An exposed phenylalanine, flanked by acidic residues, marks one end of a helical site on the target, a DUF4351 domain-containing protein from Cyanophyceae.

Target sequence: MNYLFDASFREDIMKESVIYQDILQQGRQQESLLLVTRLIKKRFGEVEPILIDRVSVLSVEELEALIEALFDMLDVADLVTWLQDQ

Starting minibinder, 70 residues: NIIKKIKKKMFMKIQKLMKQAKFQYSYKKKIAELKEKKGFKEIAKTLREKAEPFGDHHQFLLDMALDLFN

Folding the sequences together gives this model.
Amino acid sequence: MNYLFDASFREDIMKESVIYQDILQQGRQQESLLLVTRLIKKRFGEVEPILIDRVSVLSVEELEALIEALFDMLDVADLVTWLQDQ
Amino acid sequence: NIIKKIKKKMFMKIQKLMKQAKFQYSYKKKIAELKEKKGFKEIAKTLREKAEPFGDHHQFLLDMALDLFN
């Protein structure tokens, strides 16, 4: 442990921790958006691009809620209504 | 409908596993990038090789999740 007091070594640990947290946060949103997009295409087929744009700006919490709501949606009108209520 | 409830519960578990696999893939790839920039090319290559199975696992899990969704 030659480098416990070395500022360069401490900076490297801090950078990796920041990268860790950044990837964790970005991954949560990106994975939820990936799933929602794939589920929408599977359930409804091709939808209007403006709907995808609206989904893309949802928070991670809203995306996670949409995943659960998608199990009960019957058609694209249900998706439009859900998005309007957010 | 109990079958739909079971599918939803399994889907949520798969979603958690997908997030874990994607994280491992992305983290290893990013650290490999940084090591290569510092001249540690052998370490970077090893990290990239160790990342690839997590990418494959993520794709497998995604396919499973989509198959569960009705």

The binder's first helix runs from that residue, target F71, past target L35 and I67 to target I19 and Y20. Its second helix and terminal loop face target E31, R38 and K42. All structures and outcomes here are computed predictions, and none has been measured. Each trial modifies the incumbent, the best design so far.

## Trial 1: Q15V

The predicted outcome of Q15V for target engagement is an improvement. In the first helix, glutamine rests against target L35, while valine contacts both L35 and I67. A compact nonpolar side chain probably suits this hydrophobic patch better than an amide. Nearby, binder K19 gains a hydrogen bond to target S32. The variant becomes the incumbent.

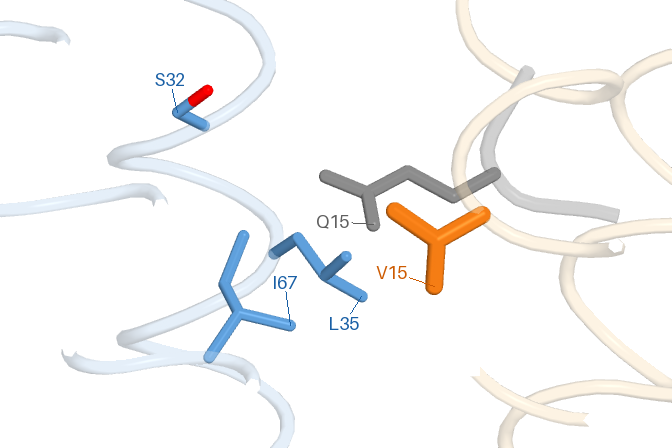
Q15V with target S32, L35 and I67, showing the old side chain in gray, the new in orange and target residues in blue. The close-ups each come from a single predicted structure, whose polar contacts are dashed; only those that persist from model to model count as bonds in the text.

## Trial 2: F11T

My guess is that F11T greatly weakens predicted binding. Binder F11, in the first helix, lies against target L39, I67 and F71, and the threonine variant cannot be placed reliably. Threonine is presumably too small to cover that patch, and nothing here compensates.

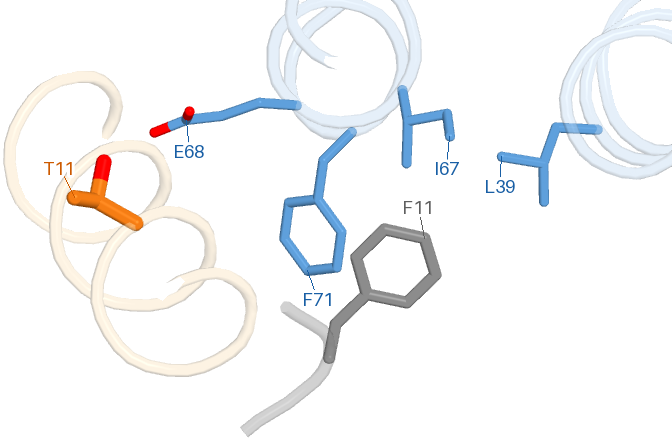
F11T laid onto the earlier pose, with target L39, I67, E68 and F71.

## Trial 3: I31E+H58S

For I31E+H58S, modelled binding strength stays about the same. Binder I31 touches target I19, and H58, in the second helix, hydrogen bonds to target E31. Neither replacement keeps a stable contact, so these interactions appear dispensable here. The incumbent stays.

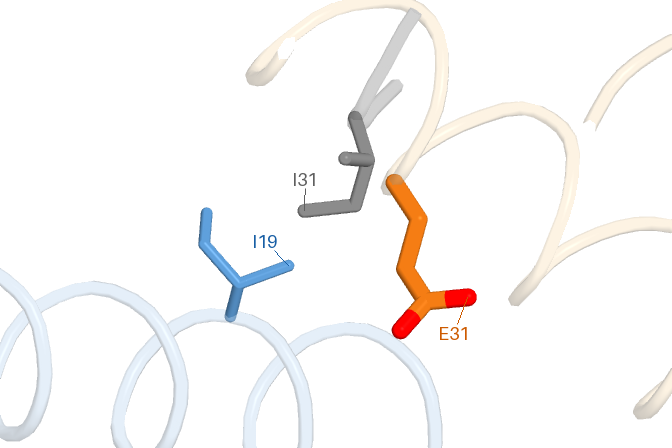
Binder I31E beside target I19.

## Trial 4: K8W+F69W

The computed outcome of K8W+F69W is a large loss. Binder K8 forms a salt bridge with target D72, while F69, in the terminal loop, nestles among target L39, R43, L70 and F71. No dependable complex emerges, and lost charge, added bulk or both could be responsible.

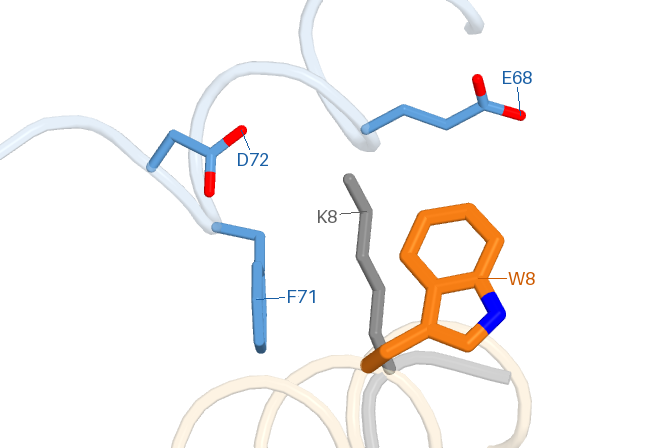
K8W with target E68, F71 and D72.

## Trial 5: M18R+F69D

I expect M18R+F69D to weaken binding severely. Binder M18, in the first helix, touches target E31 and L35, and F69 occupies a largely hydrophobic pocket. The variant's placement is uncertain. Burying charge at either spot is probably costly, but the effects cannot be separated.

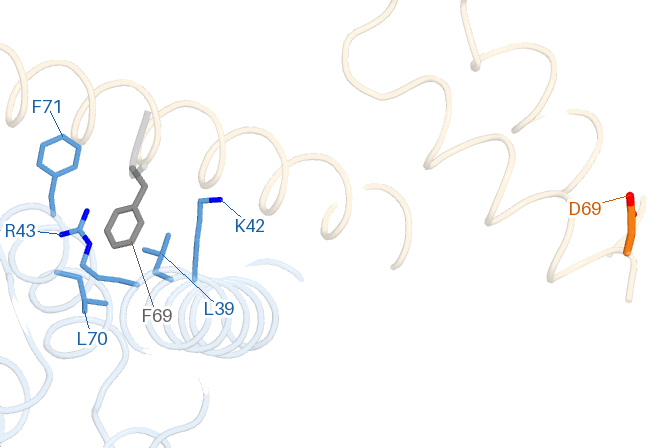
F69D laid onto the earlier pose, with target L39, K42, R43, L70 and F71.

## Trial 6: H58N+L68F

For H58N+L68F, predicted binding strength shrinks sharply. Asparagine loses the histidine's hydrogen bond to target E31, while binder position 68, further along the second helix, only grazes target F71 with either side chain. Serine loses the same bond harmlessly in trial 3, so the contacts do not explain this drop.

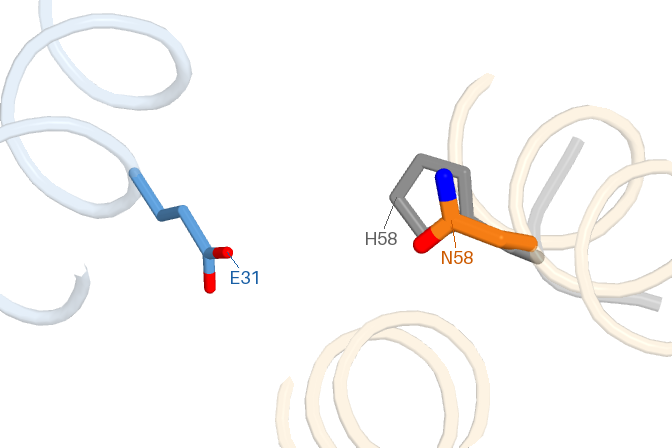
H58N beside target E31.

## Trial 7: K8E+I31L

The outcome of K8E+I31L for modelled engagement is a large loss. Binder position 8 gives up its salt bridge with target D72 and puts a negative charge near target E68. Binder position 31 trades contact with target I19 for a faint touch on E16. Repulsion is the likelier cause, though neither substitution is isolated.

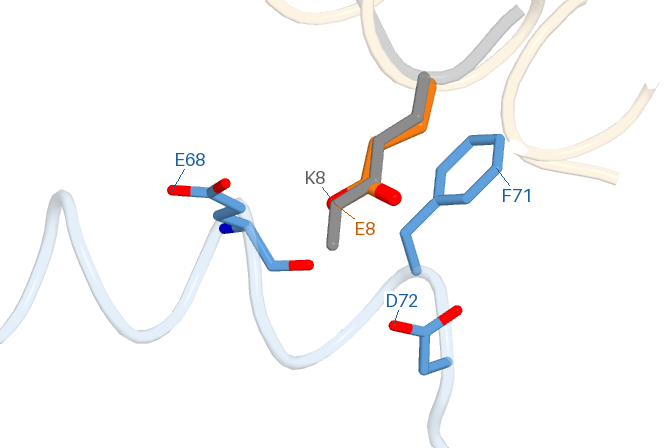
K8E with target E68, F71 and D72.

## Trial 8: K4M+L68Y

My reading of the prediction is that K4M+L68Y leaves binding essentially unchanged. Near the binder's amino terminus, methionine leans on target F71 as lysine does, and tyrosine at 68 skims that ring as leucine does. Both positions seem peripheral, and neither substitution is kept.

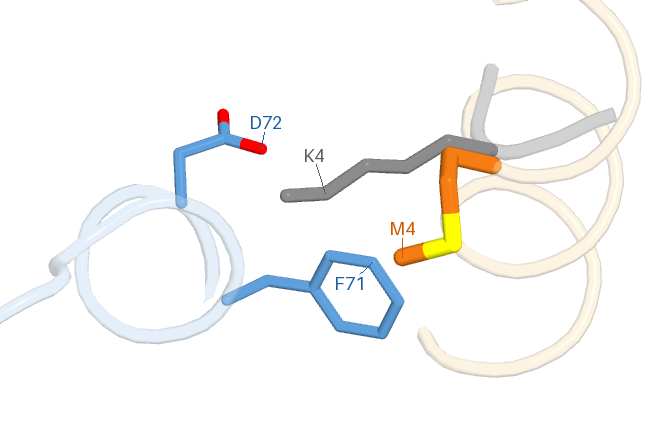
K4M with target F71 and D72.

## Trial 9: E42K+L62M

For E42K+L62M, computed binding strength holds roughly steady. Both sit in the binder's second helix, where position 42 has no lasting target contact with either charge. Binder L62 brushes target L35 and R38, whereas methionine settles against target L34 without evident benefit. The incumbent stays.

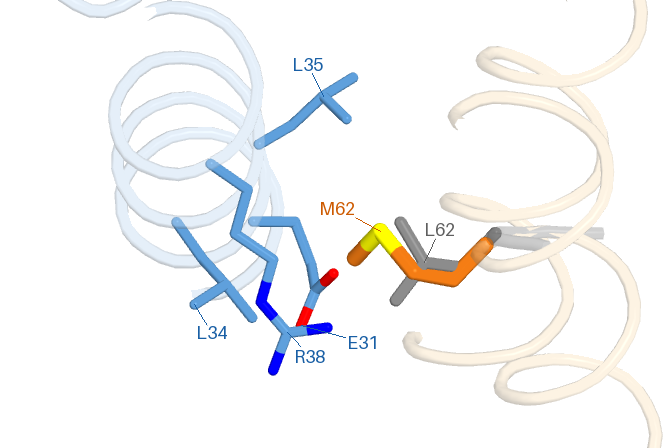
L62M with target E31, L34, L35 and R38.

## Trial 10: F69W

The predicted outcome of F69W alone is a large loss. Tryptophan still contacts target L39, R43, L70 and F71 and adds K42, but the backbone hydrogen bond to R43 disappears. The larger ring may seat the binder's loop less well. This substitution could by itself account for trial 4.

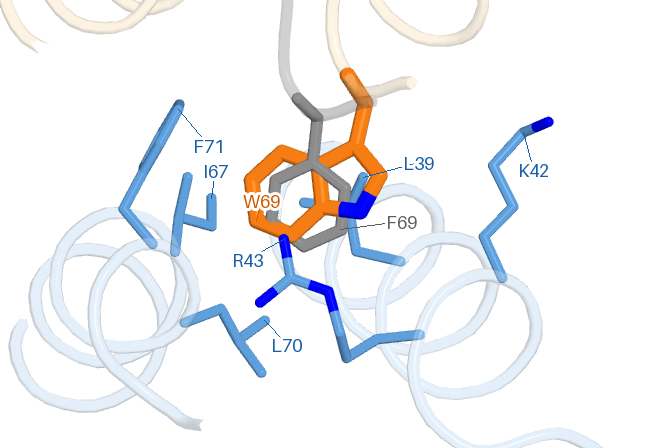
F69W with target L39, K42, R43, I67, L70 and F71.

## Trial 11: L66E

L66E is expected to weaken binding greatly. Binder L66, late in the second helix, lies against target K42, and the variant finds no convincing bound arrangement. Glutamate might seem a natural partner for lysine, but this position probably needs to cover the nonpolar stem of that side chain.

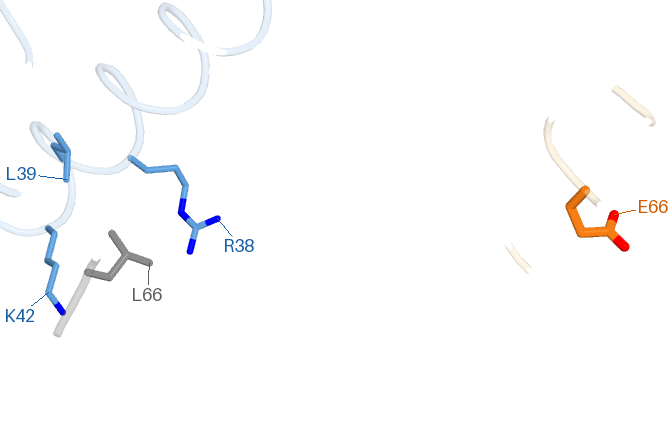
L66E laid onto the earlier pose, with target R38, L39 and K42.

## Trial 12: M12D+N70E

For M12D+N70E, predicted binding strength persists at about the same level. Binder M12 touches target E68, and aspartate puts a like charge beside it, perhaps offset as binder K8 switches its salt bridge from target D72 to E68. The binder's last residue remains marginal to target K42 and R43. Neither substitution is carried forward.

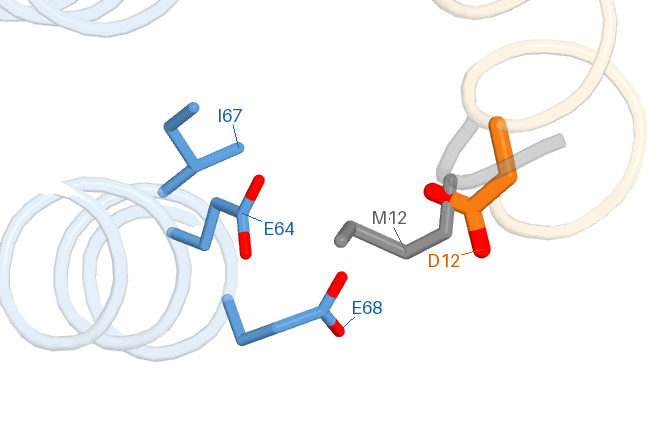
M12D with target E64, I67 and E68.

## Trial 13: F11I+F69Y

The modelled outcome of F11I+F69Y is a large loss. Both binder phenylalanines contact target L39 and F71, and without them no reliable complex is predicted. Isoleucine has less reach, and tyrosine brings a hydroxyl to a mostly nonpolar pocket. Either could be responsible.

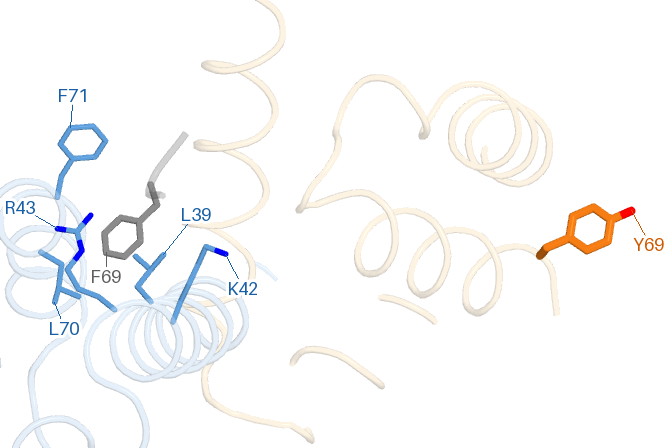
F69Y laid onto the earlier pose, with target L39, K42, R43, L70 and F71.

## Trial 14: L34V+L66F

My guess is that L34V+L66F leaves predicted binding about the same. Late in the binder's first helix, the shorter valine nearly loses contact with target I19. Phenylalanine at 66 exchanges target K42 for R38 and L39, consistent with that position accepting different hydrophobic shapes. The incumbent stays.

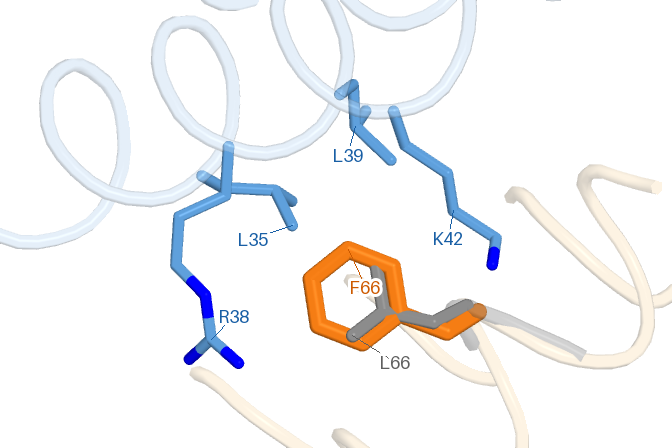
L66F with target L35, R38, L39 and K42.

## Trial 15: M12L+V15L

For M12L+V15L, computed binding strength shrinks. Leucine at 12 preserves contact with target E68, while leucine at 15 keeps target L35 but loses I67. Binder K19 also loses its hydrogen bond to target S32. This undoes gains from trial 1 and suggests valine fits better, although M12L may contribute.

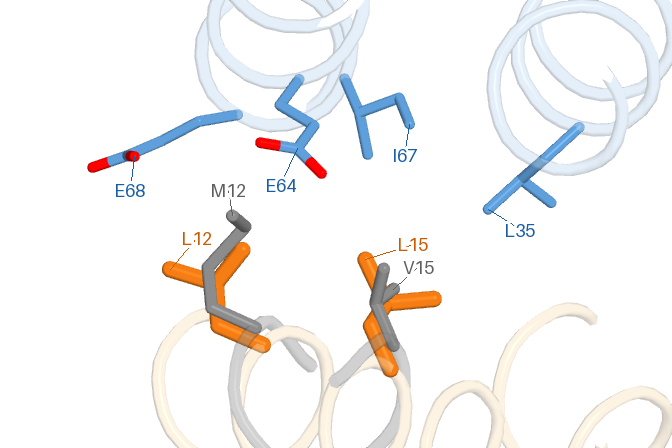
V15L and M12L with target L35, E64, I67 and E68.

## Trial 16: F11T+K19R

The predicted outcome of F11T+K19R for engagement is an improvement. Threonine keeps target F71 but gives up L39 and I67. Midway along the first helix, arginine retains lysine's hydrogen bond to target S32 and salbridge-forming contact with E64. It also lies against target R28 and E31 and hydrogen bonds to the R28 backbone, despite their like charges.

Because F11T alone fares badly on the same incumbent, the rescue traces to K19R, plausibly because its broad guanidinium group can engage several partners at once. Whether arginine would do better still with F11 is untested. Both substitutions enter the incumbent.

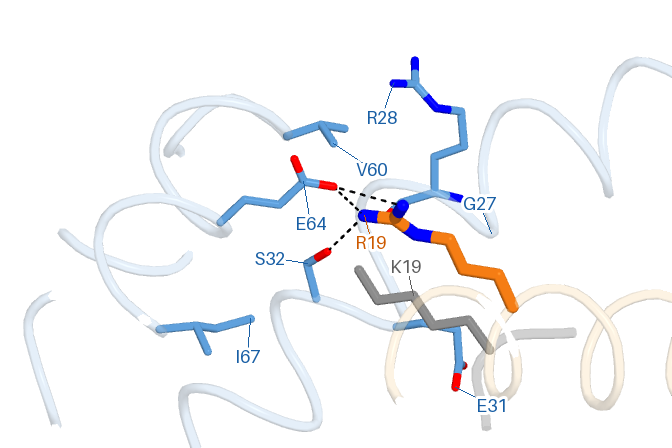
K19R with target G27, R28, E31, S32, V60, E64 and I67.

## Trial 17: Y27R+F69E

I expect Y27R+F69E to weaken binding drastically. Binder Y27, in the first helix, covers target I19, Y20 and I23, while F69 fills its pocket by target L39, L70 and F71. The variant has no trustworthy placement. Charge probably suits neither hydrophobic patch, but each substitution's share is unknown.

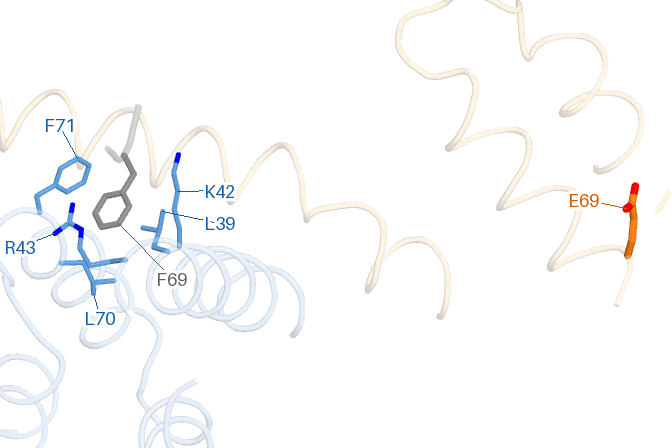
F69E laid onto the earlier pose, with target L39, K42, R43, L70 and F71.

## Trial 18: H58N

For H58N alone, modelled binding strength falls steeply. The histidine touches and hydrogen bonds to target E31, and the asparagine variant cannot be positioned with confidence. This implicates H58N in trial 6, but why serine is tolerated alongside I31E remains unexplained.

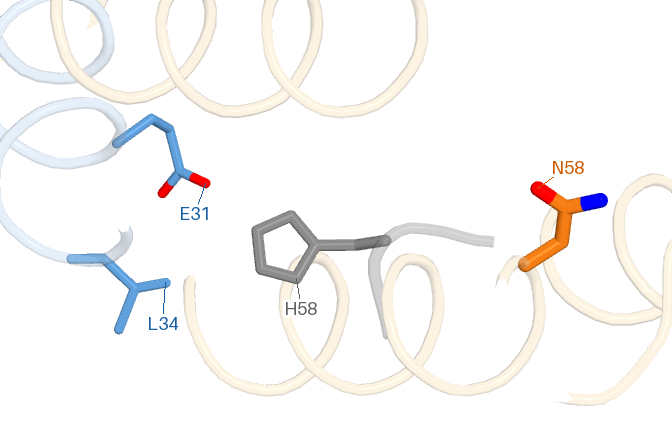
H58N laid onto the earlier pose, with target E31 and L34.

## The design and its target

The best design overall comes from trial 16 and carries F11T+Q15V+K19R. It has a confidently modelled interface and is predicted to bind far better than the start.

Final sequence: NIIKKIKKKMTMKIVKLMRQAKFQYSYKKKIAELKEKKGFKEIAKTLREKAEPFGDHHQFLLDMALDLFN

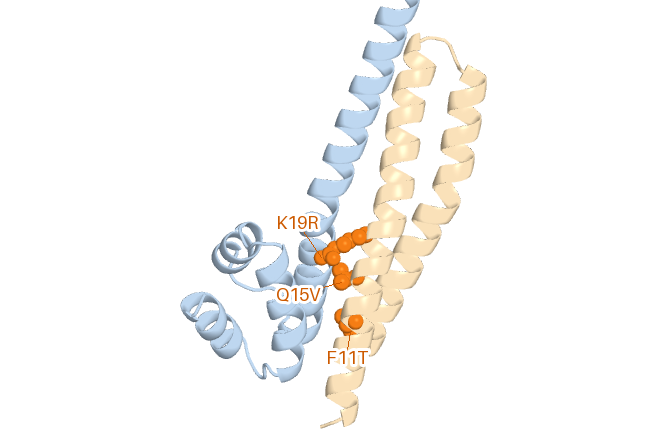
The final complex, with the target pale blue, the binder pale orange and side chains that differ from the start as orange spheres.

The predictions favor phenylalanine at binder position 69, in the pocket formed by target L39, K42, R43, L70 and F71. Every variant replacing it fares far worse, although only tryptophan is tested alone. They also favor a compact valine at 15 against target L35, arginine at 19 among target R28, S32 and E64, and a hydrophobic residue at 66 beside target R38 and K42.

Lysine at binder position 8 complements target E68 and D72, and histidine at 58 is the safest partner for target E31. Binder F23 and Y27 cover the patch around target Y20 and I23, though their individual importance is untested. Binder positions 4, 34, 42, 62 and 70 tolerate the substitutions tried.

The predictions disfavor glutamate at binder position 66, asparagine at 58, extra bulk at 69, and shrinking F11 without R19 in place. On the evidence of paired substitutions, they also argue against acidic residues at 8 and 69.